An aspartate in a loop of the target, metazoan mitochondrial glutathione S-transferase 3, sits at the centre of this site, with lysines on one side and more acidic residues on the other. The binder is an antibody Fv. Every structure and binding effect here is a computed judgement of a modelled interface, not a measurement.

Target: MPVLSKCITVPDGYGYVVLAGIGHVFLNTWLAMKVVNARKKYKIEYPTMYSADNQDFNCIQRAHQNTLENYPTYLFLLLVGGLQYPKIVAGTGAFYIVCRIIYAKGYYTGEPKNRIYGAATSHIAEIVLLGSVVSWAFHELQWVSE

Starting Fv: VH: EVQLQQSGPELVKPGASVKMSCKASGYTFTDYAIHWVKQKPGQGLEWIGYIATADGETKYNEKFKGKATLTSDKSSSTAYMELSSLTSEDSAVYYCARNSSFDYWGQGTLVTVSA VL: DIVMTQSPATLSVTPGDRVSLSCRASQSIDDSVHWYRQKSHESPRLLIKYGDELASGIPSRFSGSGSGSDFTLSINSVEPEDVGVYYCQNSDTDSRTFGSGTKLEIK

Predicted structure:
């Protein structure tokens, strides 16, 4: 007896969504390498997460950790939102990555307040991605016309 | 406009104790440790220790263990250093400084120990 | 303890000169050096952190170089406002010793 199932088809251009996701893999690697180099420079041994007195290190670590904290949400929004609007979501996903780079460079100044522009712009990108996910869900549930 | 404003000069007798303050403004106090540095007249600088203002963790130069005690108060954004059992060797200007790089310094507190 | 040895003790220069101040650590501290200037009757001011990073608000005529145990602070065109005592500091987490200082004077 065959099992009844539904299929999700990927739209044309979904490859761009995947490429945006790959871009975030490189972002994660770059941030991790910044932390590795900072541990060597500031003499912060593993497994210490944050220094008691070195805020320059803590800023670098926080830029990496905050990006990892948001990464699962980003992946969900990117991959599902891309099913609805693949090119818009891919472009917005790439913009988000640029915003995270600005966020990290703001932290790398050693003054946490300098991250705010990158943080705010990345949240705008997240809202766009969220709207695409909600749209997909409403169309799948047939709450809106196709 | 980061500022570290230190308490005024102290004239004290040998054997007494003194407690000085370092009030921070222009930034979030708990974001940075406060370090303390000693400078005897006409001489160089010596690191005393730090207090991590977020959780109260302290670390001292071995030379100053038992001499200096570091505390802080988050609600007033103020760090304190108490020097005990004062001798003439303790006569100096004492600075507070922010972060491990000492990126901002207070104006100094002169302590004079005189019989 | 790591001893930081500064030379020369005093340096007299003419405005516009390029000068170099030397600092030697008694053992390798990689890039773990900070440089400060203390003007007469003032607190020290951070100039260079971690060997070569210019501190915020410091003019670009200041630069730092070196690694391991030999470090240099350079001023590529000395100005009258640069008079003062310059200190290097070992910024290693277990030792934070300062050098004895180099006094910079204008002739």
């Amino acid at each position: 007896m065959p099992v009844l199932s539904k299929c999700i088809t990927v739209p044309d251009g979904y490859g761009y969504v995947v490429l945006a996701g790959i871009g975030h893999v490189f972002l994660n690697t770059w941030l991790a390498m910044k932390v590795v180099n900072a541990r060597k420079k500031y003499k912060i041994e593993y497994p210490t997460m944050y220094s008691a007195d070195n805020q320059d290190f803590n800023c670098i670590q926080r830029a990496h950790q905050n990006t990892l904290e948001n990464y699962p949400t980003y992946l969900f929004l990117l991959l599902v939102g891309g099913l609805q609007y693949p090119k818009i979501v891919a472009g917005t996903g790439a913009f988000y990555i640029v915003c995270r780079i600005i966020y990290a460079k703001g932290y790398y100044t050693g003054e946490p307040k300098n991250r705010i522009y990158g943080a705010a712009t990345s949240h705008i990108a997240e809202i766009v991605l969220l709207g695409s996910v909600v749209s997909w869900a409403f169309h799948e549930l047939q709450w809106v016309s196709e | 406009e980061v500022q570290l404003q230190q308490s005024g000069p102290e004239l004290v007798k040998p054997g007494a104790s003194v407690k000085m303050s370092c009030k921070a403004s222009g930034y979030t106090f708990t974001d940075y440790a406060i370090h303390w540095v000693k400078q005897k007249p006409g001489q160089g600088l010596e690191w005393i220790g730090y207090i991590a203002t977020a959780d109260g963790e302290t670390k001292y130069n071995e030379k100053f263990k038992g001499k200096a005690t570091l505390t802080s108060d988050k609600s007033s954004s103020t760090a304190y250093m108490e020097l005990s059992s004062l001798t003439s060797e303790d006569s100096a200007v004492y600075y507070c400084a922010r972060n491990s790089s000492f990126d901002y310094w207070g104006q100094g507190t002169l302590v004079t120990v005189s019989a | 303890d790591i001893v930081m040895t500064q030379s020369p003790a005093t340096l007299s220069v003419t405005p516009g000169d390029r000068v170099s101040l030397s600092c030697r650590a008694s053992q390798s501290i990689d890039d773990s050096v900070h440089w400060y200037r203390q003007k007469s009757h003032e607190s020290p001011r951070l100039l260079i952190k971690y060997g070569d990073e210019l501190a915020s608000g410091i003019p670009s005529r200041f630069s730092g170089s070196g690694s391991g145990s030999d470090f240099t602070l350079s001023i590529n065109s000395v100005e009258p406002e640069d008079v003062g005592v310059y200190y290097c500091q070992n910024s290693d987490t277990d030792s934070r010793t300062f050098g004895s200082g180099t006094k910079l004077e204008i002739k």

Binder residues carry H: (heavy chain) or L: (light chain) and are numbered sequentially along each chain. Target residues have no prefix. Each variant is compared with the parent sequence, the best design so far.

## Variant 1: CDRs H2, H3, L1 and L3

What follows from H:Y50->G, H:N99->I, L:I29->V and L:D92->L?

Prediction: Binding is far weaker, and the Fv cannot be placed reliably. In the parent, H:Y50 rests against A52 and D53, H:N99 hydrogen-bonds to D56 and the Q55 backbone, and L:D92 pairs with K43; L:I29 only grazes K43. Losing the ring and these polar groups plausibly undermines the fit.

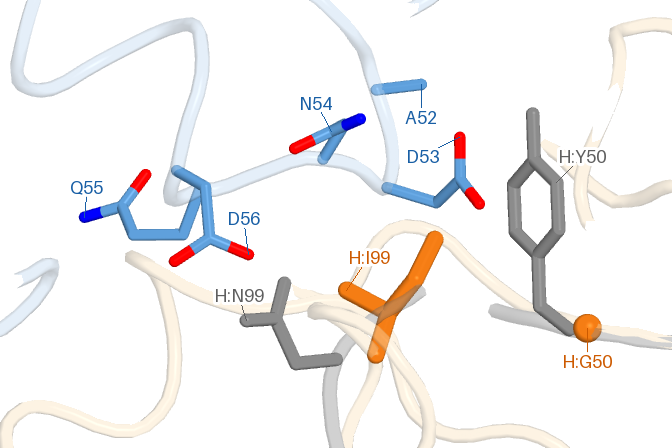
H:N99->I and H:Y50->G, overlaid on the parent's pose near A52 to D56, with old side chains gray, new ones orange and target residues blue. Here and below, any dashes link polar atoms that lie close in one sampled model; the text goes by what most predictions agree on, which may be fewer bonds.

## Variant 2: CDRs H3 and L2

How do H:S100->P and L:E53->D fare?

Prediction: They rank far worse, with no dependable pose. H:S100 makes a backbone-to-backbone hydrogen bond with D53, which proline, lacking an amide hydrogen, may disrupt. Aspartate also shortens the side chain that reaches K41.

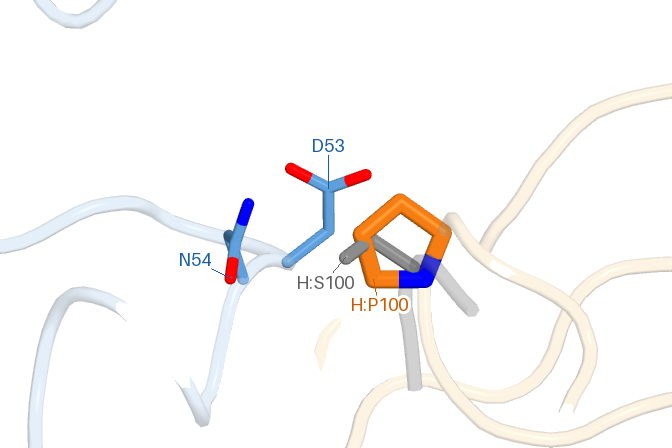
H:S100->P beside D53 and N54.

## Variant 3: The heavy-chain CDRs

What happens with H:D31->G, H:A52->L and H:N99->Q?

Prediction: Affinity falls sharply. H:G31 loses the backbone bond to Q55, and H:Q99 still bonds to Q55 but no longer to D56. H:L52 stays against target A52, while neighbouring H:Y50 loses touch with it. New light-chain contacts with K41 and Y42 apparently cannot offset the disturbed centre.

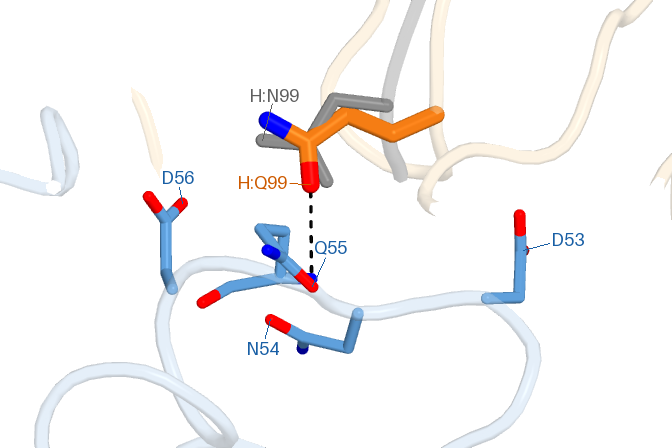
H:N99->Q with D53, N54, Q55 and D56.

## Variant 4: CDRs H1, H2 and L1

What is the effect of H:Y32->R, H:H35->N, H:Y50->R and L:S32->D?

Prediction: The loss is large, and no pose is trustworthy. H:Y32 meets Q55, G110 and E111 in the parent, while H:H35 and H:Y50 flank D53; L:S32 contributes little contact. Arginines might seem suited to acidic partners, but they probably reproduce the rings' shape poorly.

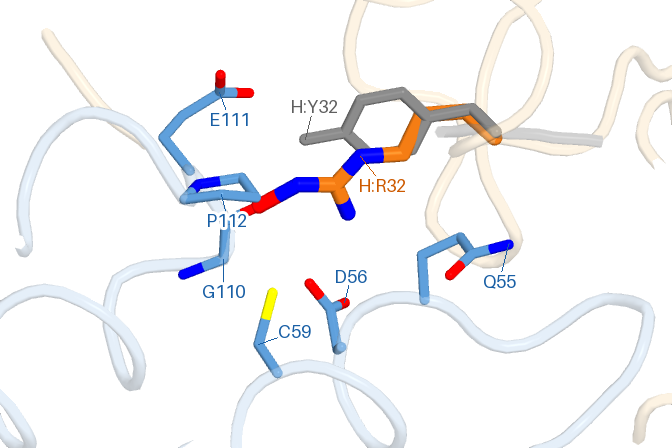
H:Y32->R near Q55, G110, E111 and P112.

## Variant 5: Neighbours in CDR-H3

Where do H:S100->L and H:S101->I leave the design?

Prediction: It comes out far behind, with its placement unresolved. The parent's serines lie by D53, N54 and, loosely, D56. Branched hydrocarbon side chains may crowd this polar loop and offer it no hydrogen bonds.

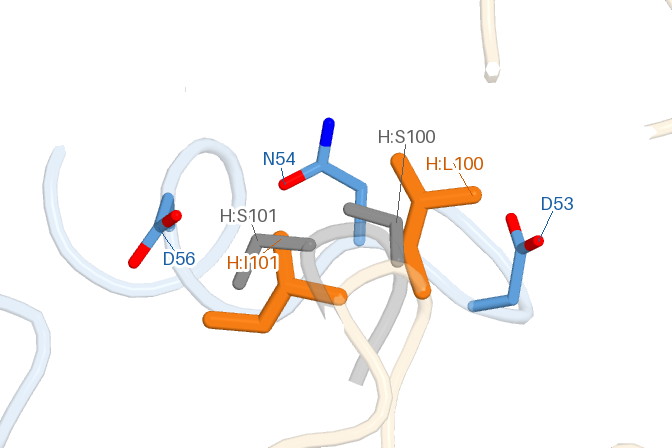
H:S100->L and H:S101->I facing D53, N54 and D56.

## Variant 6: CDRs H1, H3 and L2

What comes of H:Y32->W, H:S101->N and L:E53->I?

Prediction: Affinity falls. Tryptophan lies against Q55 and P112 but gives up tyrosine's hydrogen bonds to G110 and E111. The salt bridges from H:R98 to E111 and from L:E53 to K41 also go. A new bond from H:N101 to D56 seems insufficient compensation.

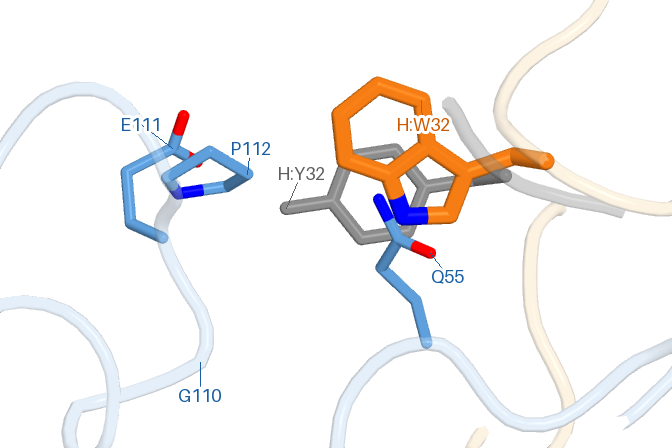
H:Y32->W among Q55, G110, E111 and P112.

## Variant 7: The light-chain CDRs

How does the Fv respond to L:S32->Q, L:Y50->W, L:D92->Q and L:R96->V?

Prediction: It ranks worse. L:Q32 gains a bond to the K41 backbone, and L:W50 keeps contact with K41 and Y42 while losing the bond to N54. The neutral CDR-L3 replacements abandon the salt bridges from L:D92 to K43 and L:R96 to D53, a likely cost.

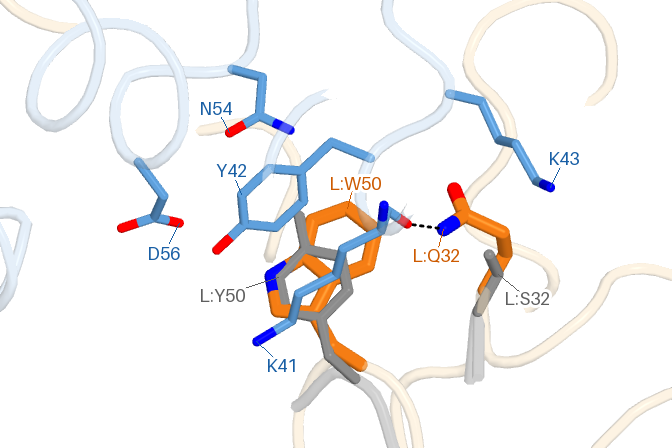
L:Y50->W and L:S32->Q beside K41, Y42, K43 and N54.

## Variant 8: CDRs H2 and H3

What if H:Y50->F is paired with H:S100->A?

Prediction: Affinity rises, and both substitutions enter the parent sequence. Phenylalanine still covers A52 and D53, and alanine keeps the backbone bond to D53, so neither hydroxyl appears essential. The serine's bond to N54 and the bridge from H:R98 to E111 disappear, leaving the gain unexplained by contacts.

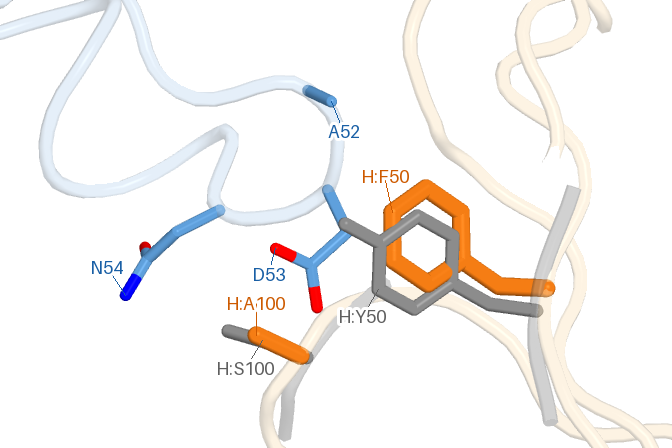
H:S100->A and H:Y50->F around A52, D53 and N54.

## Variant 9: CDRs L1, L2 and L3

What do L:D30->E, L:Y50->F and L:T93->D bring?

Prediction: They bring a gain, and all are carried forward. L:E30 preserves the salt bridge to K43. L:F50 stays against K41 and Y42 without the hydroxyl that bonded to N54, and L:D93, like the threonine, has no lasting contact. These contacts reveal no clear cause.

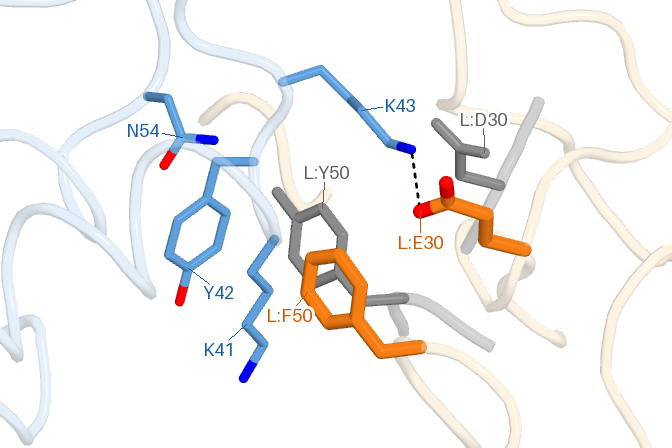
L:Y50->F and L:D30->E with K41, Y42, K43 and N54.

## Variant 10: The CDR2 loops

What results from H:A52->G with L:E53->D?

Prediction: Binding is weaker. Glycine removes the methyl group that meets target A52, while L:D53 retains the salt bridge to K41. Lost packing is the more visible explanation, although the shorter acid could contribute.

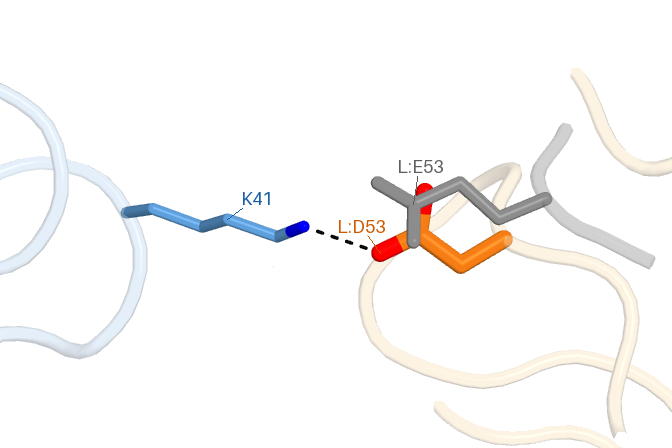
L:E53->D next to K41.

## Variant 11: CDRs H1, H2 and L3

How do H:D31->P, H:F50->Y, L:D92->L and L:R96->N rank?

Prediction: They rank far worse, and the model settles on no credible arrangement. Proline may distort the backbone that bonds to Q55, and the charges pairing with K43 and D53 are removed. Restoring tyrosine beside A52, where it sat at the start, seems a less likely cause.

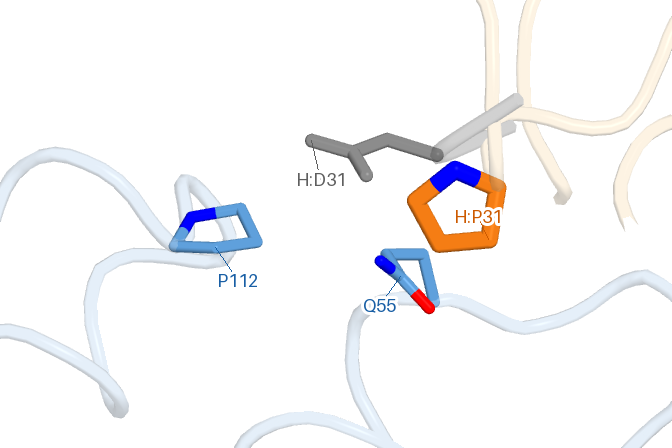
H:D31->P, overlaid on the parent's pose near Q55 and P112.

## Variant 12: CDRs L1 and L2

What changes with L:S32->D and L:F50->Y?

Prediction: The variant comes out behind. Yet L:D32 turns a glancing contact into a salt bridge with K43, and L:Y50 regains its bond to N54. The contacts do not explain this, though another acid near L:E30 and L:D92 might crowd negative charge.

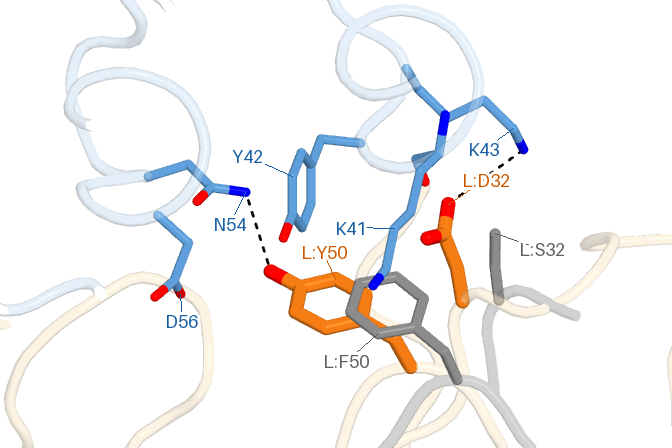
L:F50->Y and L:S32->D near K41, Y42, K43 and N54.

## Variant 13: CDRs H3 and L1

What follows from H:A100->K, H:F102->L, L:D31->G and L:S32->N?

Prediction: Binding is stronger, and this becomes the parent sequence. L:G31 gains a backbone-to-backbone bond with K41, perhaps through glycine's flexibility, and L:N32 now touches Y42 and bonds to its backbone. H:K100 keeps alanine's contacts and adds positive charge near the acidic loop; position H:102 stays clear of the target. H:R98 regains its bridge to E111 while L:E30 loses its bridge to K43. No substitution can be credited alone.

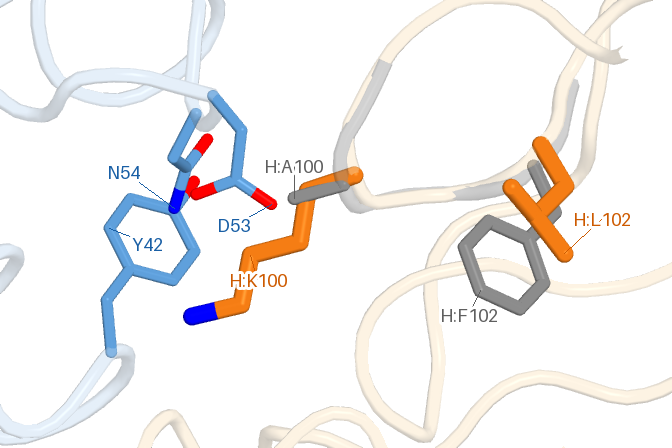
H:A100->K and H:F102->L with Y42, D53 and N54.

## Variant 14: Aromatics in CDRs H1, H2 and L2

What is the net effect of H:Y32->F, H:F50->Y and L:F50->Y?

Prediction: Affinity is about level, and the parent stays. H:F32 keeps touching Q55 but loses the bonds to G110 and E111. H:Y50 packs as before, and L:Y50 trades a backbone bond to K41 for bonds to N54 and D56. Either these hydroxyls matter little or their effects cancel.

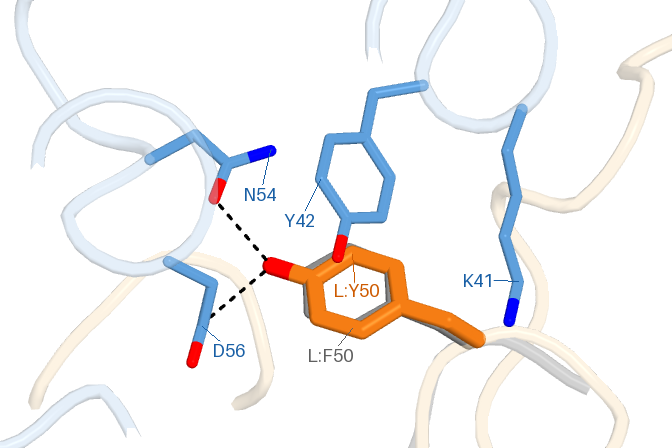
L:F50->Y among K41, Y42, N54 and D56.

## Variant 15: Light-chain framework and CDR-L3

What happens with L:K49->E and L:R96->N?

Prediction: Affinity drops steeply, leaving no reliable pose. The parent's L:K49 pairs with D56 and L:R96 with D53. Reversing one charge and removing the other probably turns attraction to this acidic loop into repulsion.

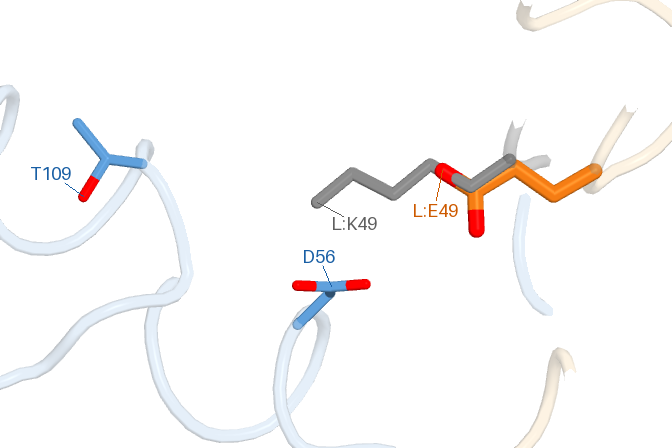
L:K49->E near D56 and T109.

## Variant 16: CDRs H2, H3 and L1

How do H:F50->Y, H:K100->A, L:G31->Y and L:N32->G fare?

Prediction: The result is a loss. Both heavy-chain positions keep their contacts. L:Y31 leans against K41 without the backbone bond, L:G32 lets go of Y42, and L:F50 loses touch with N54 and D56. This suggests that the CDR-L1 bonds matter, although lysine's charge is also gone.

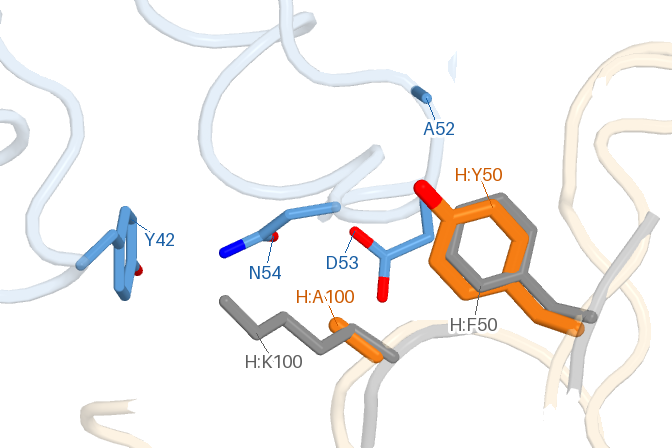
H:K100->A and H:F50->Y with Y42, A52, D53 and N54.

## Variant 17: CDRs H1, H2 and L2

What comes of H:A33->S, H:F50->G and L:E53->S?

Prediction: Binding is weaker. H:S33 adds a bond to the D53 backbone, but glycine removes the ring covering A52 and D53, and H:H35 loses its hold on D53. L:S53 cannot form the salt bridge to K41. Together these losses seem to outweigh the added bonding.

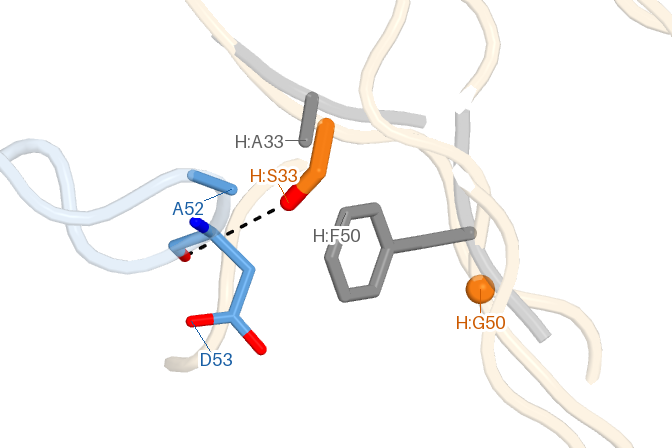
H:A33->S and H:F50->G beside A52 and D53.

## What this target wants

Variant 13 is the best design, ranking far above the start with a confidently predicted interface. It carries H:Y50->F, H:S100->K, H:F102->L, L:D30->E, L:D31->G, L:S32->N, L:Y50->F and L:T93->D.

Final Fv: VH: EVQLQQSGPELVKPGASVKMSCKASGYTFTDYAIHWVKQKPGQGLEWIGFIATADGETKYNEKFKGKATLTSDKSSSTAYMELSSLTSEDSAVYYCARNKSLDYWGQGTLVTVSA VL: DIVMTQSPATLSVTPGDRVSLSCRASQSIEGNVHWYRQKSHESPRLLIKFGDELASGIPSRFSGSGSGSDFTLSINSVEPEDVGVYYCQNSDDDSRTFGSGTKLEIK

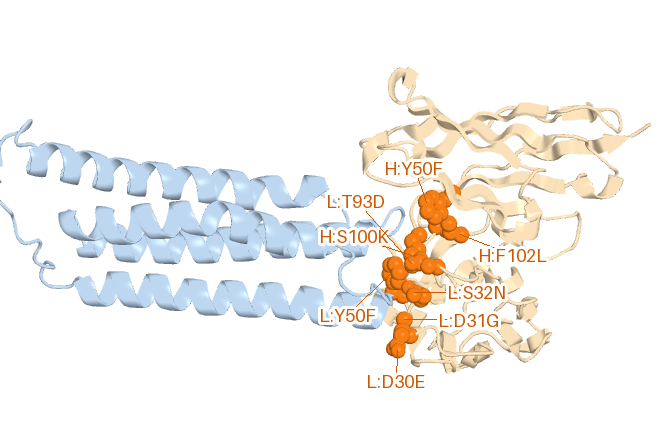
The final complex, with the target pale blue, the binder pale orange and side chains that differ from the start as orange spheres.

Because substitutions came in groups, advice on single positions is inferred. The predictions favor enclosing D53 with H:A33, H:H35, an aromatic ring at H:50 and the positive charge of L:R96. They favor an intact backbone bond at H:100, where serine, alanine and lysine all fit. D56 suits L:K49 and H:N99, while Q55 suits the H:D31 backbone and a tyrosine or phenylalanine at H:32, with H:R98 nearby to meet E111.

Along K41, Y42 and K43, the predictions favor acids at L:53 and L:92, a phenylalanine-sized ring at L:50, and glycine and asparagine at L:31 and L:32 to bond with the target's backbone. They disfavor combinations that strip away these salt bridges, put proline at H:31 or H:100, set branched hydrophobic side chains in CDR-H3 against the polar loop, or reduce H:50 or H:52 to glycine.